# Designing a minibinder for a Treponema PIN domain

The target is a PIN domain-containing protein from Treponema.

Target sequence: MNGNILDTNIIIHILKGDSIVAGEAKKAGLIYIPVIVLGELMFGAEKSNLKQSNKEKYLRFCLSYPLLDVTRDVAQKYGKLKNILQTNGDILPENDIWISAIAITNEMTIITKDKHFERIPDLRIIKL

Starting binder sequence: MKKLSEEEINELRKDRESPKLSAEDFFKAFFGTYLFAGGDPDEAYELMEQLARELGLSSDPIDAIKRLFS

All structures and binding outcomes here are computed predictions, with no measurements behind them.

## Binder helix 2 and its neighbours

Q: Round 1 makes L12I/K28N in the starting binder, the first parent. Leu12 in helix 1 rests on target Leu30. Lys28 in helix 2 hydrogen-bonds to the backbone of target Leu63 and lies along Ser64, Tyr65 and Pro66. What happens?

A: Computed binding goes down, so the parent stays. The mutant cannot be placed reliably on the target, and neither mutation can be singled out.

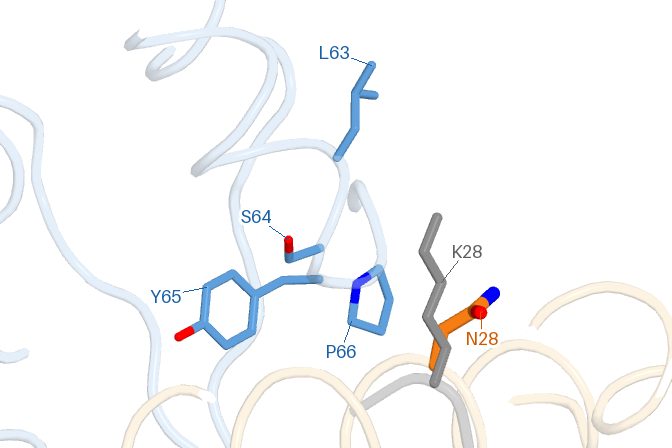
K28N beside target Leu63 to Pro66, with the old side chain in gray, the new one in orange and target residues in blue. Here and below, any dashes link polar atoms that lie close in one sampled model; the text goes by what most predictions agree on, which may be fewer bonds.

Q: Round 2 tries L12A/T33Y. Both original residues touch target Leu30, and Thr33 in helix 2 also hydrogen-bonds to the backbone of target Ile31. How does the pair fare?

A: It is predicted to weaken binding and is dropped. No dependable bound structure emerges. Tyrosine may be too long to make threonine's hydrogen bond, or alanine may cover too little of target Leu30.

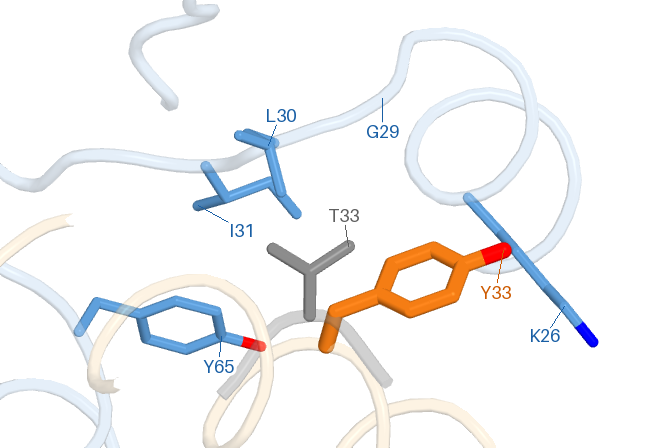
T33Y with target Lys26, Gly29, Leu30, Ile31 and Tyr65.

Q: In round 3, K28D alone replaces the lysine lying along target Leu63 to Pro66. What does reversing the charge do?

A: The modelled interaction gets weaker, and Lys28 stays. The binder's placement is uncertain, but aspartate probably lacks both the reach and the hydrogen-bond donor that this stretch favors.

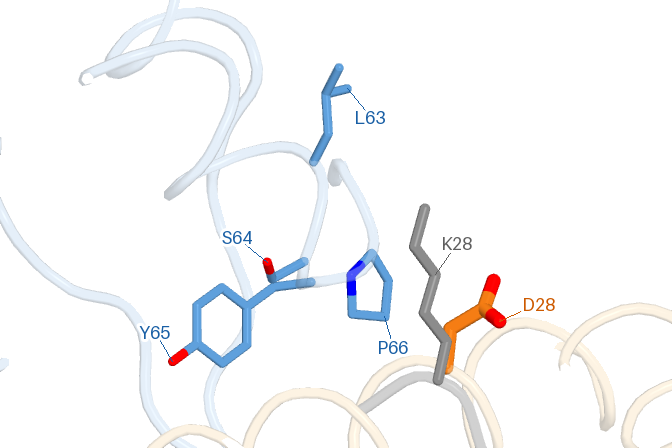
K28D next to target Leu63, Ser64, Tyr65 and Pro66.

Q: Round 4 makes A37Q in helix 2, where alanine sits against target Lys26. What comes of a longer, polar side chain?

A: Computed binding goes up sharply, and this design becomes the parent. Gln37 still touches target Lys26 and now hydrogen-bonds to its backbone. That bond likely explains the gain, which comes even though binder Phe36 loses contact with target Phe61.

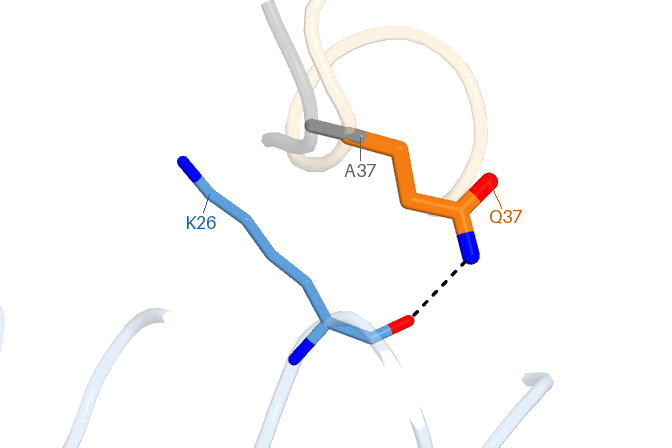
A37Q beside target Lys26.

Q: Round 5 combines K28R/A29W. Lys28 bonds to the backbone of target Leu63, while its helix 2 neighbour Ala29 nestles among target Leu30, Tyr32 and Pro66. How do larger residues do here?

A: The modelled interaction gets much weaker, and the parent stands. No reliable binding arrangement is found. Tryptophan plausibly overfills alanine's space, though arginine may contribute too.

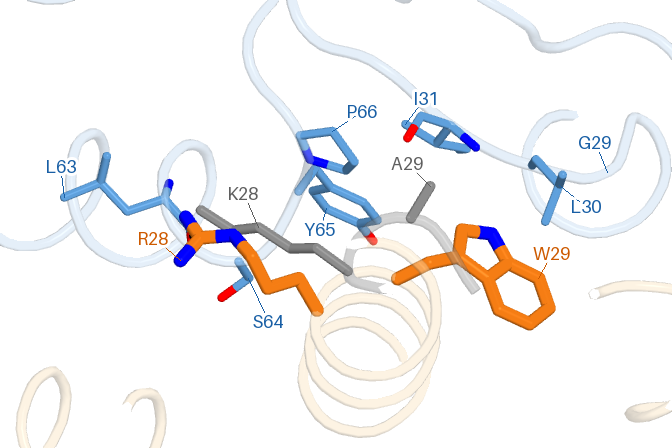
K28R/A29W with target Gly29 to Ile31 and Leu63 to Pro66.

Q: Round 6 tries K20Q/K28R. Lys20, in the loop after helix 1, touches target Thr105, and Lys28 runs along target Leu63 to Pro66. What is the result?

A: Predicted binding weakens, so both lysines stay. Gln20 hydrogen-bonds to target Asp73 and touches Asn106. Arg28 keeps the bond to target Leu63 and the contact with Pro66, but loses Ser64 and Tyr65. Lysine's shape may matter as well as its charge, although the two mutations cannot be separated.

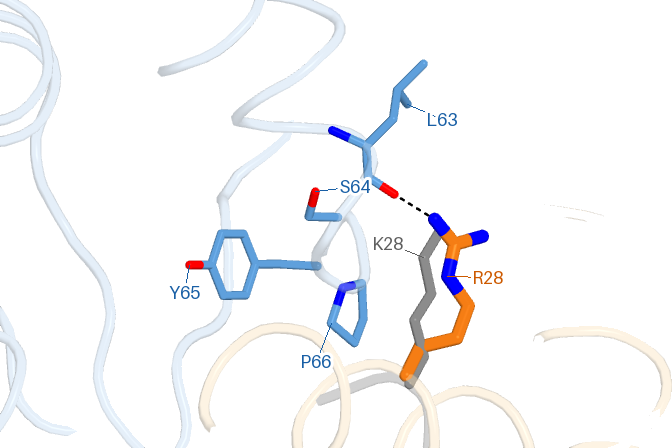
K28R alongside target Leu63, Ser64, Tyr65 and Pro66.

## Helix 1, the loop and the periphery

Q: Round 7 brings D15H/P19S to helix 1. Asp15 touches target Asn2 and Leu30, while Pro19 has no consistent partner. How does the prediction respond?

A: Computed binding goes up, and both mutations carry forward. His15 hydrogen-bonds to target Tyr32 and the Gly3 backbone, and lies against Leu30 and Tyr32. Ser19 only grazes target Asn106 and Met108. Binder Glu11 and Leu12 pick up target Met1, while binder Phe30 leaves target Leu30. Histidine's new bonds are the likelier cause, but removing proline could also let the helix settle differently.

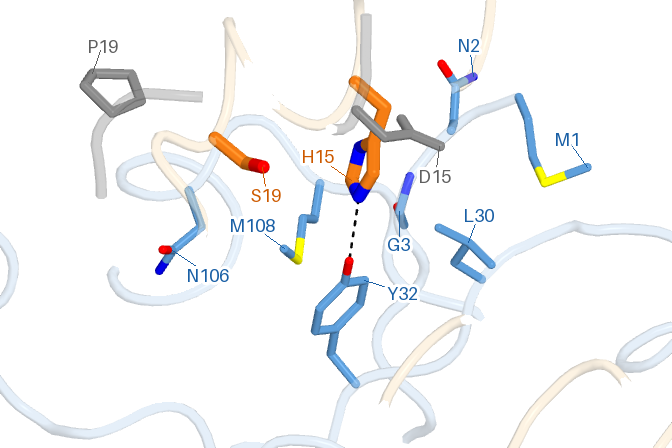
D15H/P19S with target Met1 to Gly3, Leu30, Tyr32, Asn106 and Met108.

Q: Binder Leu21 leans from the loop onto target Tyr32. What does shortening it with L21V do in round 8?

A: The mutation is predicted to strengthen binding and joins the parent. Val21 still meets target Tyr32. Binder Phe26 and Phe30 regain contact with target Leu30, as does binder Phe36 with target Ala22, suggesting that the smaller residue lets helix 2 sit more snugly.

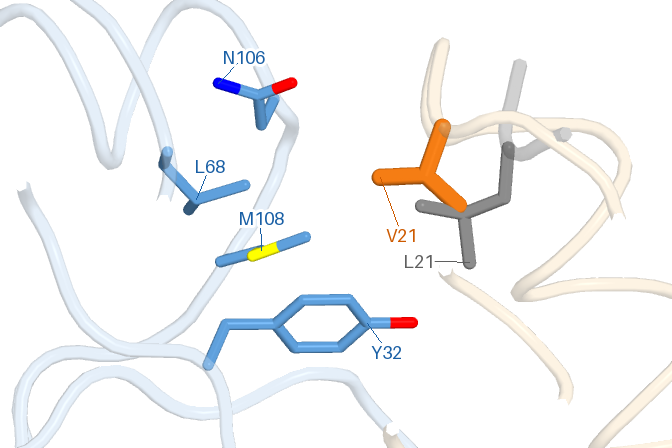
L21V with target Tyr32, Leu68, Asn106 and Met108.

Q: Round 9 tests L12M/Q37G. Leu12 touches target Met1 and Leu30, and Gln37 bonds to the backbone of target Lys26. Which way does it go?

A: The modelled interaction gets weaker, and neither mutation is kept. Met12 has the same partners as leucine, but Gly37 loses the hydrogen bond and hardly reaches target Lys26. Given round 4, that loss is the likely cause, perhaps compounded by glycine's tendency to loosen helices.

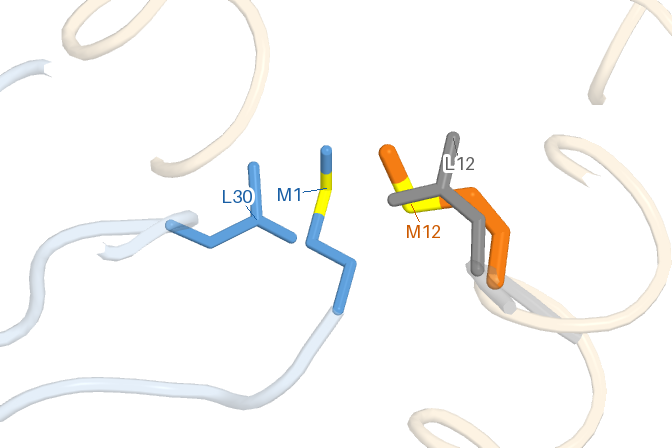
L12M beside target Met1 and Leu30.

Q: Round 10 makes E6K/R67K, in helices 1 and 4. Neither original residue has a lasting contact with the target. What follows?

A: Computed binding is about the same, and the parent is retained. Neither lysine engages the target steadily, which probably explains the lack of effect.

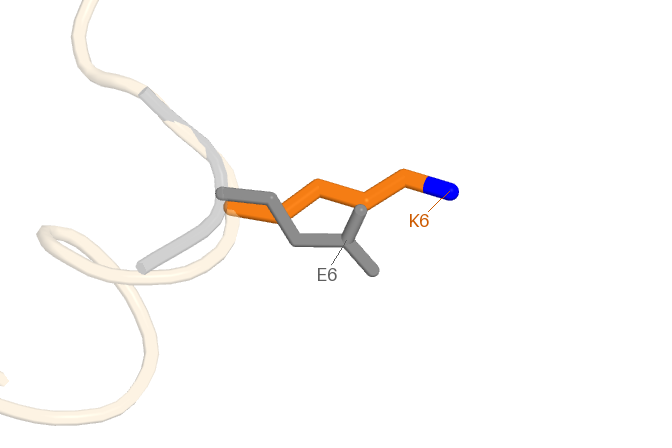
E6K, with no target residue near enough to draw.

Q: Round 11 puts R16Y/S18R into helix 1. Arg16 has no regular target partner, and Ser18 by now just brushes target Glu107. How does this pair do?

A: The modelled interaction gets stronger, making this the new parent. Arg18 settles against target Glu107, while Tyr16 finds no steady contact. A long, positive side chain near an acidic one is a plausible reason, though neither mutation is tested alone.

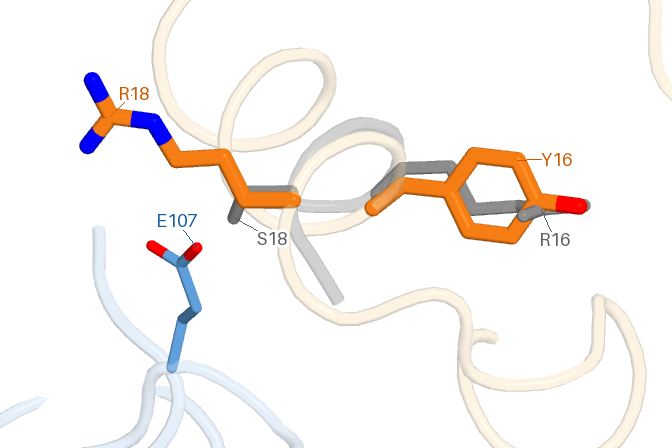
R16Y/S18R with target Glu107.

## Around target Leu30 and Met1

Q: Binder Phe26 in helix 2 presses on target Leu30. What does adding a hydroxyl through F26Y do in round 12?

A: It is predicted to weaken binding, so Phe26 stays. Tyr26 still touches target Leu30, and the contacts do not explain the decline. One possibility is the cost of placing a polar group in a greasy patch.

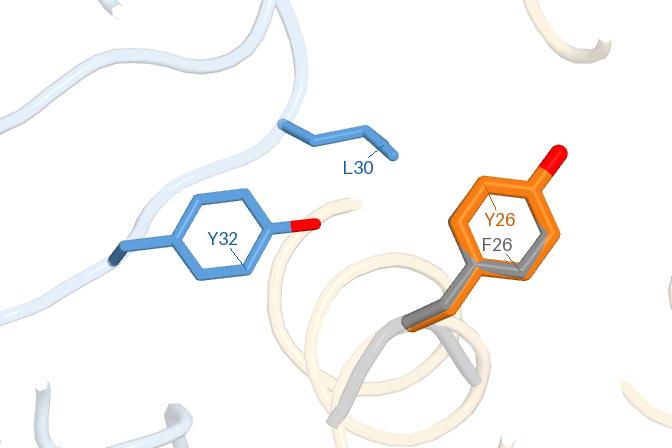
F26Y near target Leu30 and Tyr32.

Q: In the current parent, Glu11 of helix 1 hydrogen-bonds to the backbone of target Met1. What happens when round 13 removes its side chain with E11G?

A: Predicted binding hardly changes, and the parent keeps Glu11. Gly11 only skims target Met1, while binder His15 gains packing against target Gly3. The lost bond may be worth little, or the new contact may offset it.

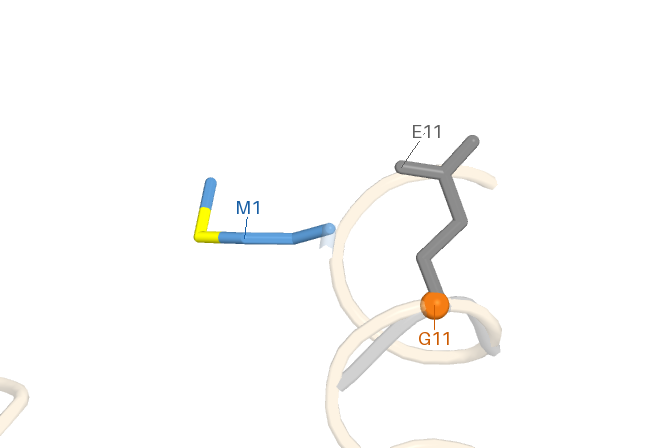
E11G beside target Met1.

Q: Round 14 makes F30N, exchanging a helix 2 ring that touches target Leu30 for a small amide. What is the effect?

A: Computed binding drops steeply, and the mutation is discarded. Asn30 still reaches target Leu30, but binder Phe26 loses that residue and binder Phe36 loses target Ala22. Phe30 seems to support the hydrophobic face of the helix beyond its own contact.

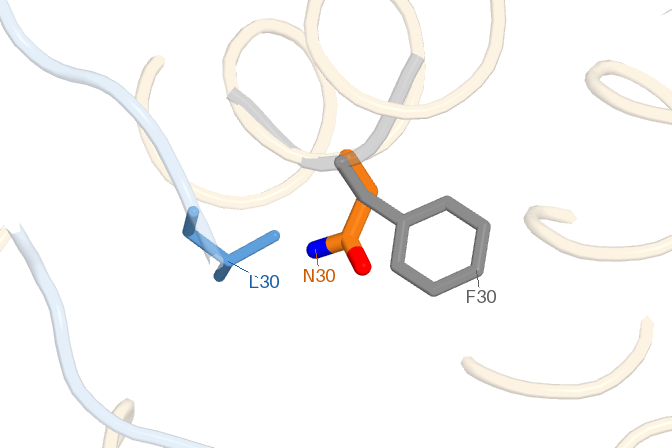
F30N next to target Leu30.

## Side chains along helices 1 and 2

Q: Binder Phe36 in helix 2 sits among target Ile14, Ala22, Ala25, Lys26 and Ile31. How does another hydrophobic residue do in round 15, with F36L?

A: The modelled interaction becomes far weaker, so Phe36 remains. Leu36 touches only target Lys26. It apparently lacks the size and shape to fill this largely nonpolar pocket.

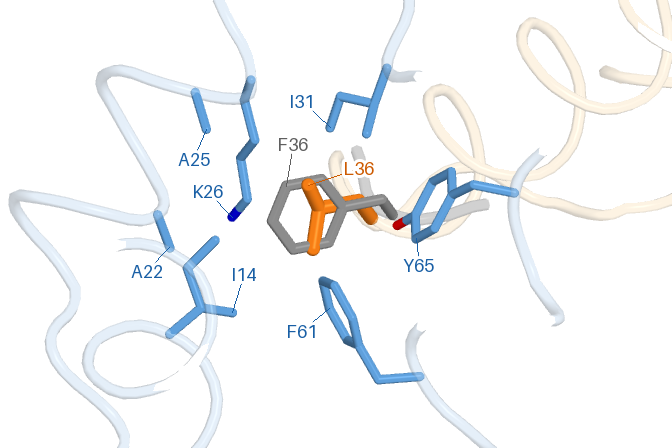
F36L with target residues including Ile14, Ala22, Ala25, Lys26 and Ile31.

Q: Round 16 pairs H15F/F26M. His15 hydrogen-bonds to target Tyr32 and the Gly3 backbone, and Phe26 rests on target Leu30. What do the replacements bring?

A: They are predicted to weaken binding greatly and are not kept. Phe15 touches target Asn2, Gly3, Leu30, Tyr32 and Met108 but makes no hydrogen bonds, and Met26 scarcely meets target Leu30 and Tyr32. Binder Arg18 gains a hydrogen bond to target Asn2 and a salt bridge with Glu107, while nearing the like-charged target Arg124. Losing histidine's bonds, the ring at position 26, or both probably outweighs the gains.

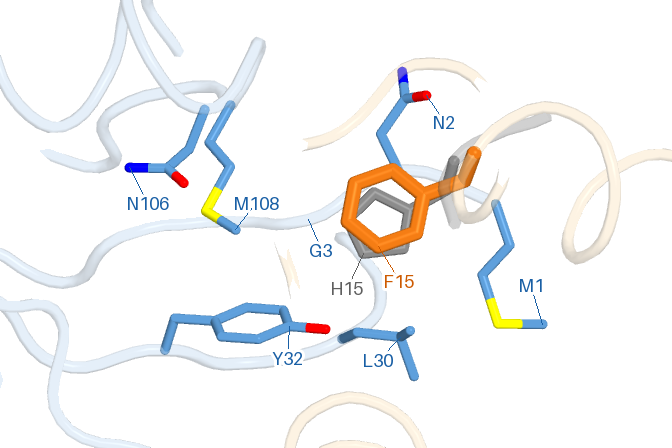
H15F with target residues including Asn2, Gly3, Leu30, Tyr32 and Met108.

Q: Round 17 changes only the histidine that bonds to target Gly3 and Tyr32. What does H15I do?

A: Computed binding goes down by a large margin, and His15 stays. Ile15 touches target Met1, Asn2 and Leu30 instead, and a new backbone hydrogen bond from binder Lys20 to target Asn106 does not compensate. Taken with the aspartate and phenylalanine variants, this suggests that the site favors a ring that can also hydrogen-bond.

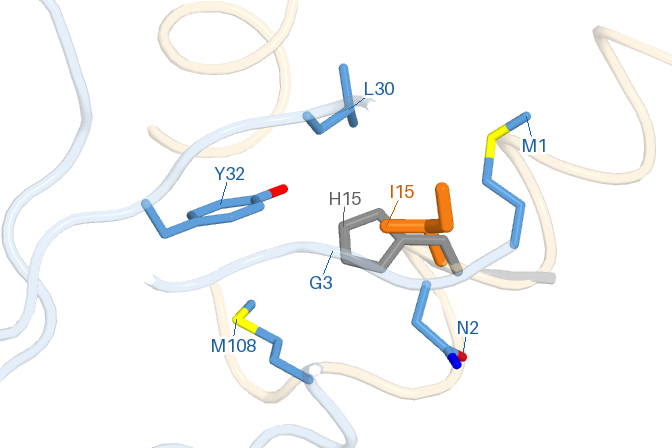
H15I with target Met1 to Gly3, Leu30, Tyr32 and Met108.

Q: Round 18 tries R18Q/K28I. Arg18 lies against target Glu107, while Lys28 bonds to the backbone of target Leu63 and touches Tyr65 and Pro66. What happens with neutral residues in their place?

A: The modelled interaction gets weaker, leaving the parent unchanged. Gln18 makes only glancing contact with target Glu107. Ile28 keeps target Tyr65 and Pro66 but loses the hydrogen bond. Either loss could be responsible.

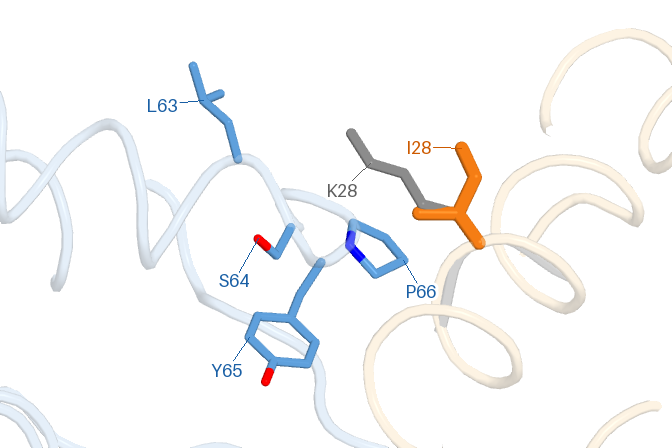
K28I alongside target Leu63, Ser64, Tyr65 and Pro66.

## The whole interface

The best design is the parent from round 11. It carries D15H/R16Y/S18R/P19S/L21V/A37Q and is predicted to bind far more strongly than the start, with a confidently modelled interface.

Final binder sequence: MKKLSEEEINELRKHYERSKVSAEDFFKAFFGTYLFQGGDPDEAYELMEQLARELGLSSDPIDAIKRLFS

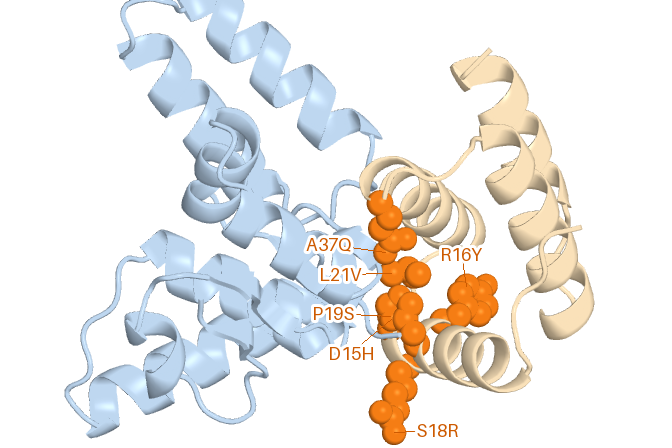
The final complex, with the target in pale blue, the binder in pale orange and side chains that differ from the start as orange spheres.

The predictions favor a closely fitted hydrophobic face on binder helix 2. Phenylalanine at 36 fills the pocket lined by target Ile14, Ala22, Ala25, Lys26 and Ile31. Binder Phe26 and Phe30 join Leu12, Ala29 and Thr33 around target Leu30, and in the loop, valine at 21 is preferred to leucine against target Tyr32.

Around that face, they favor side chains that hydrogen-bond to the target's backbone: binder His15 to target Gly3, Lys28 to Leu63, Thr33 to Ile31 and Gln37 to Lys26. His15 also engages target Tyr32. Arginine at 18 appears to suit target Glu107, though that evidence comes only from paired mutations. Binder positions 6, 11 and 67 look tolerant of the changes tried.

The predictions argue against smaller or more polar replacements for the binder's interface phenylalanines, purely hydrophobic residues at 15, and aspartate at 28, where no design with a substitute for lysine matches its parent. With less certainty, they also disfavor bulky rings at 29 and 33 and glycine at 37.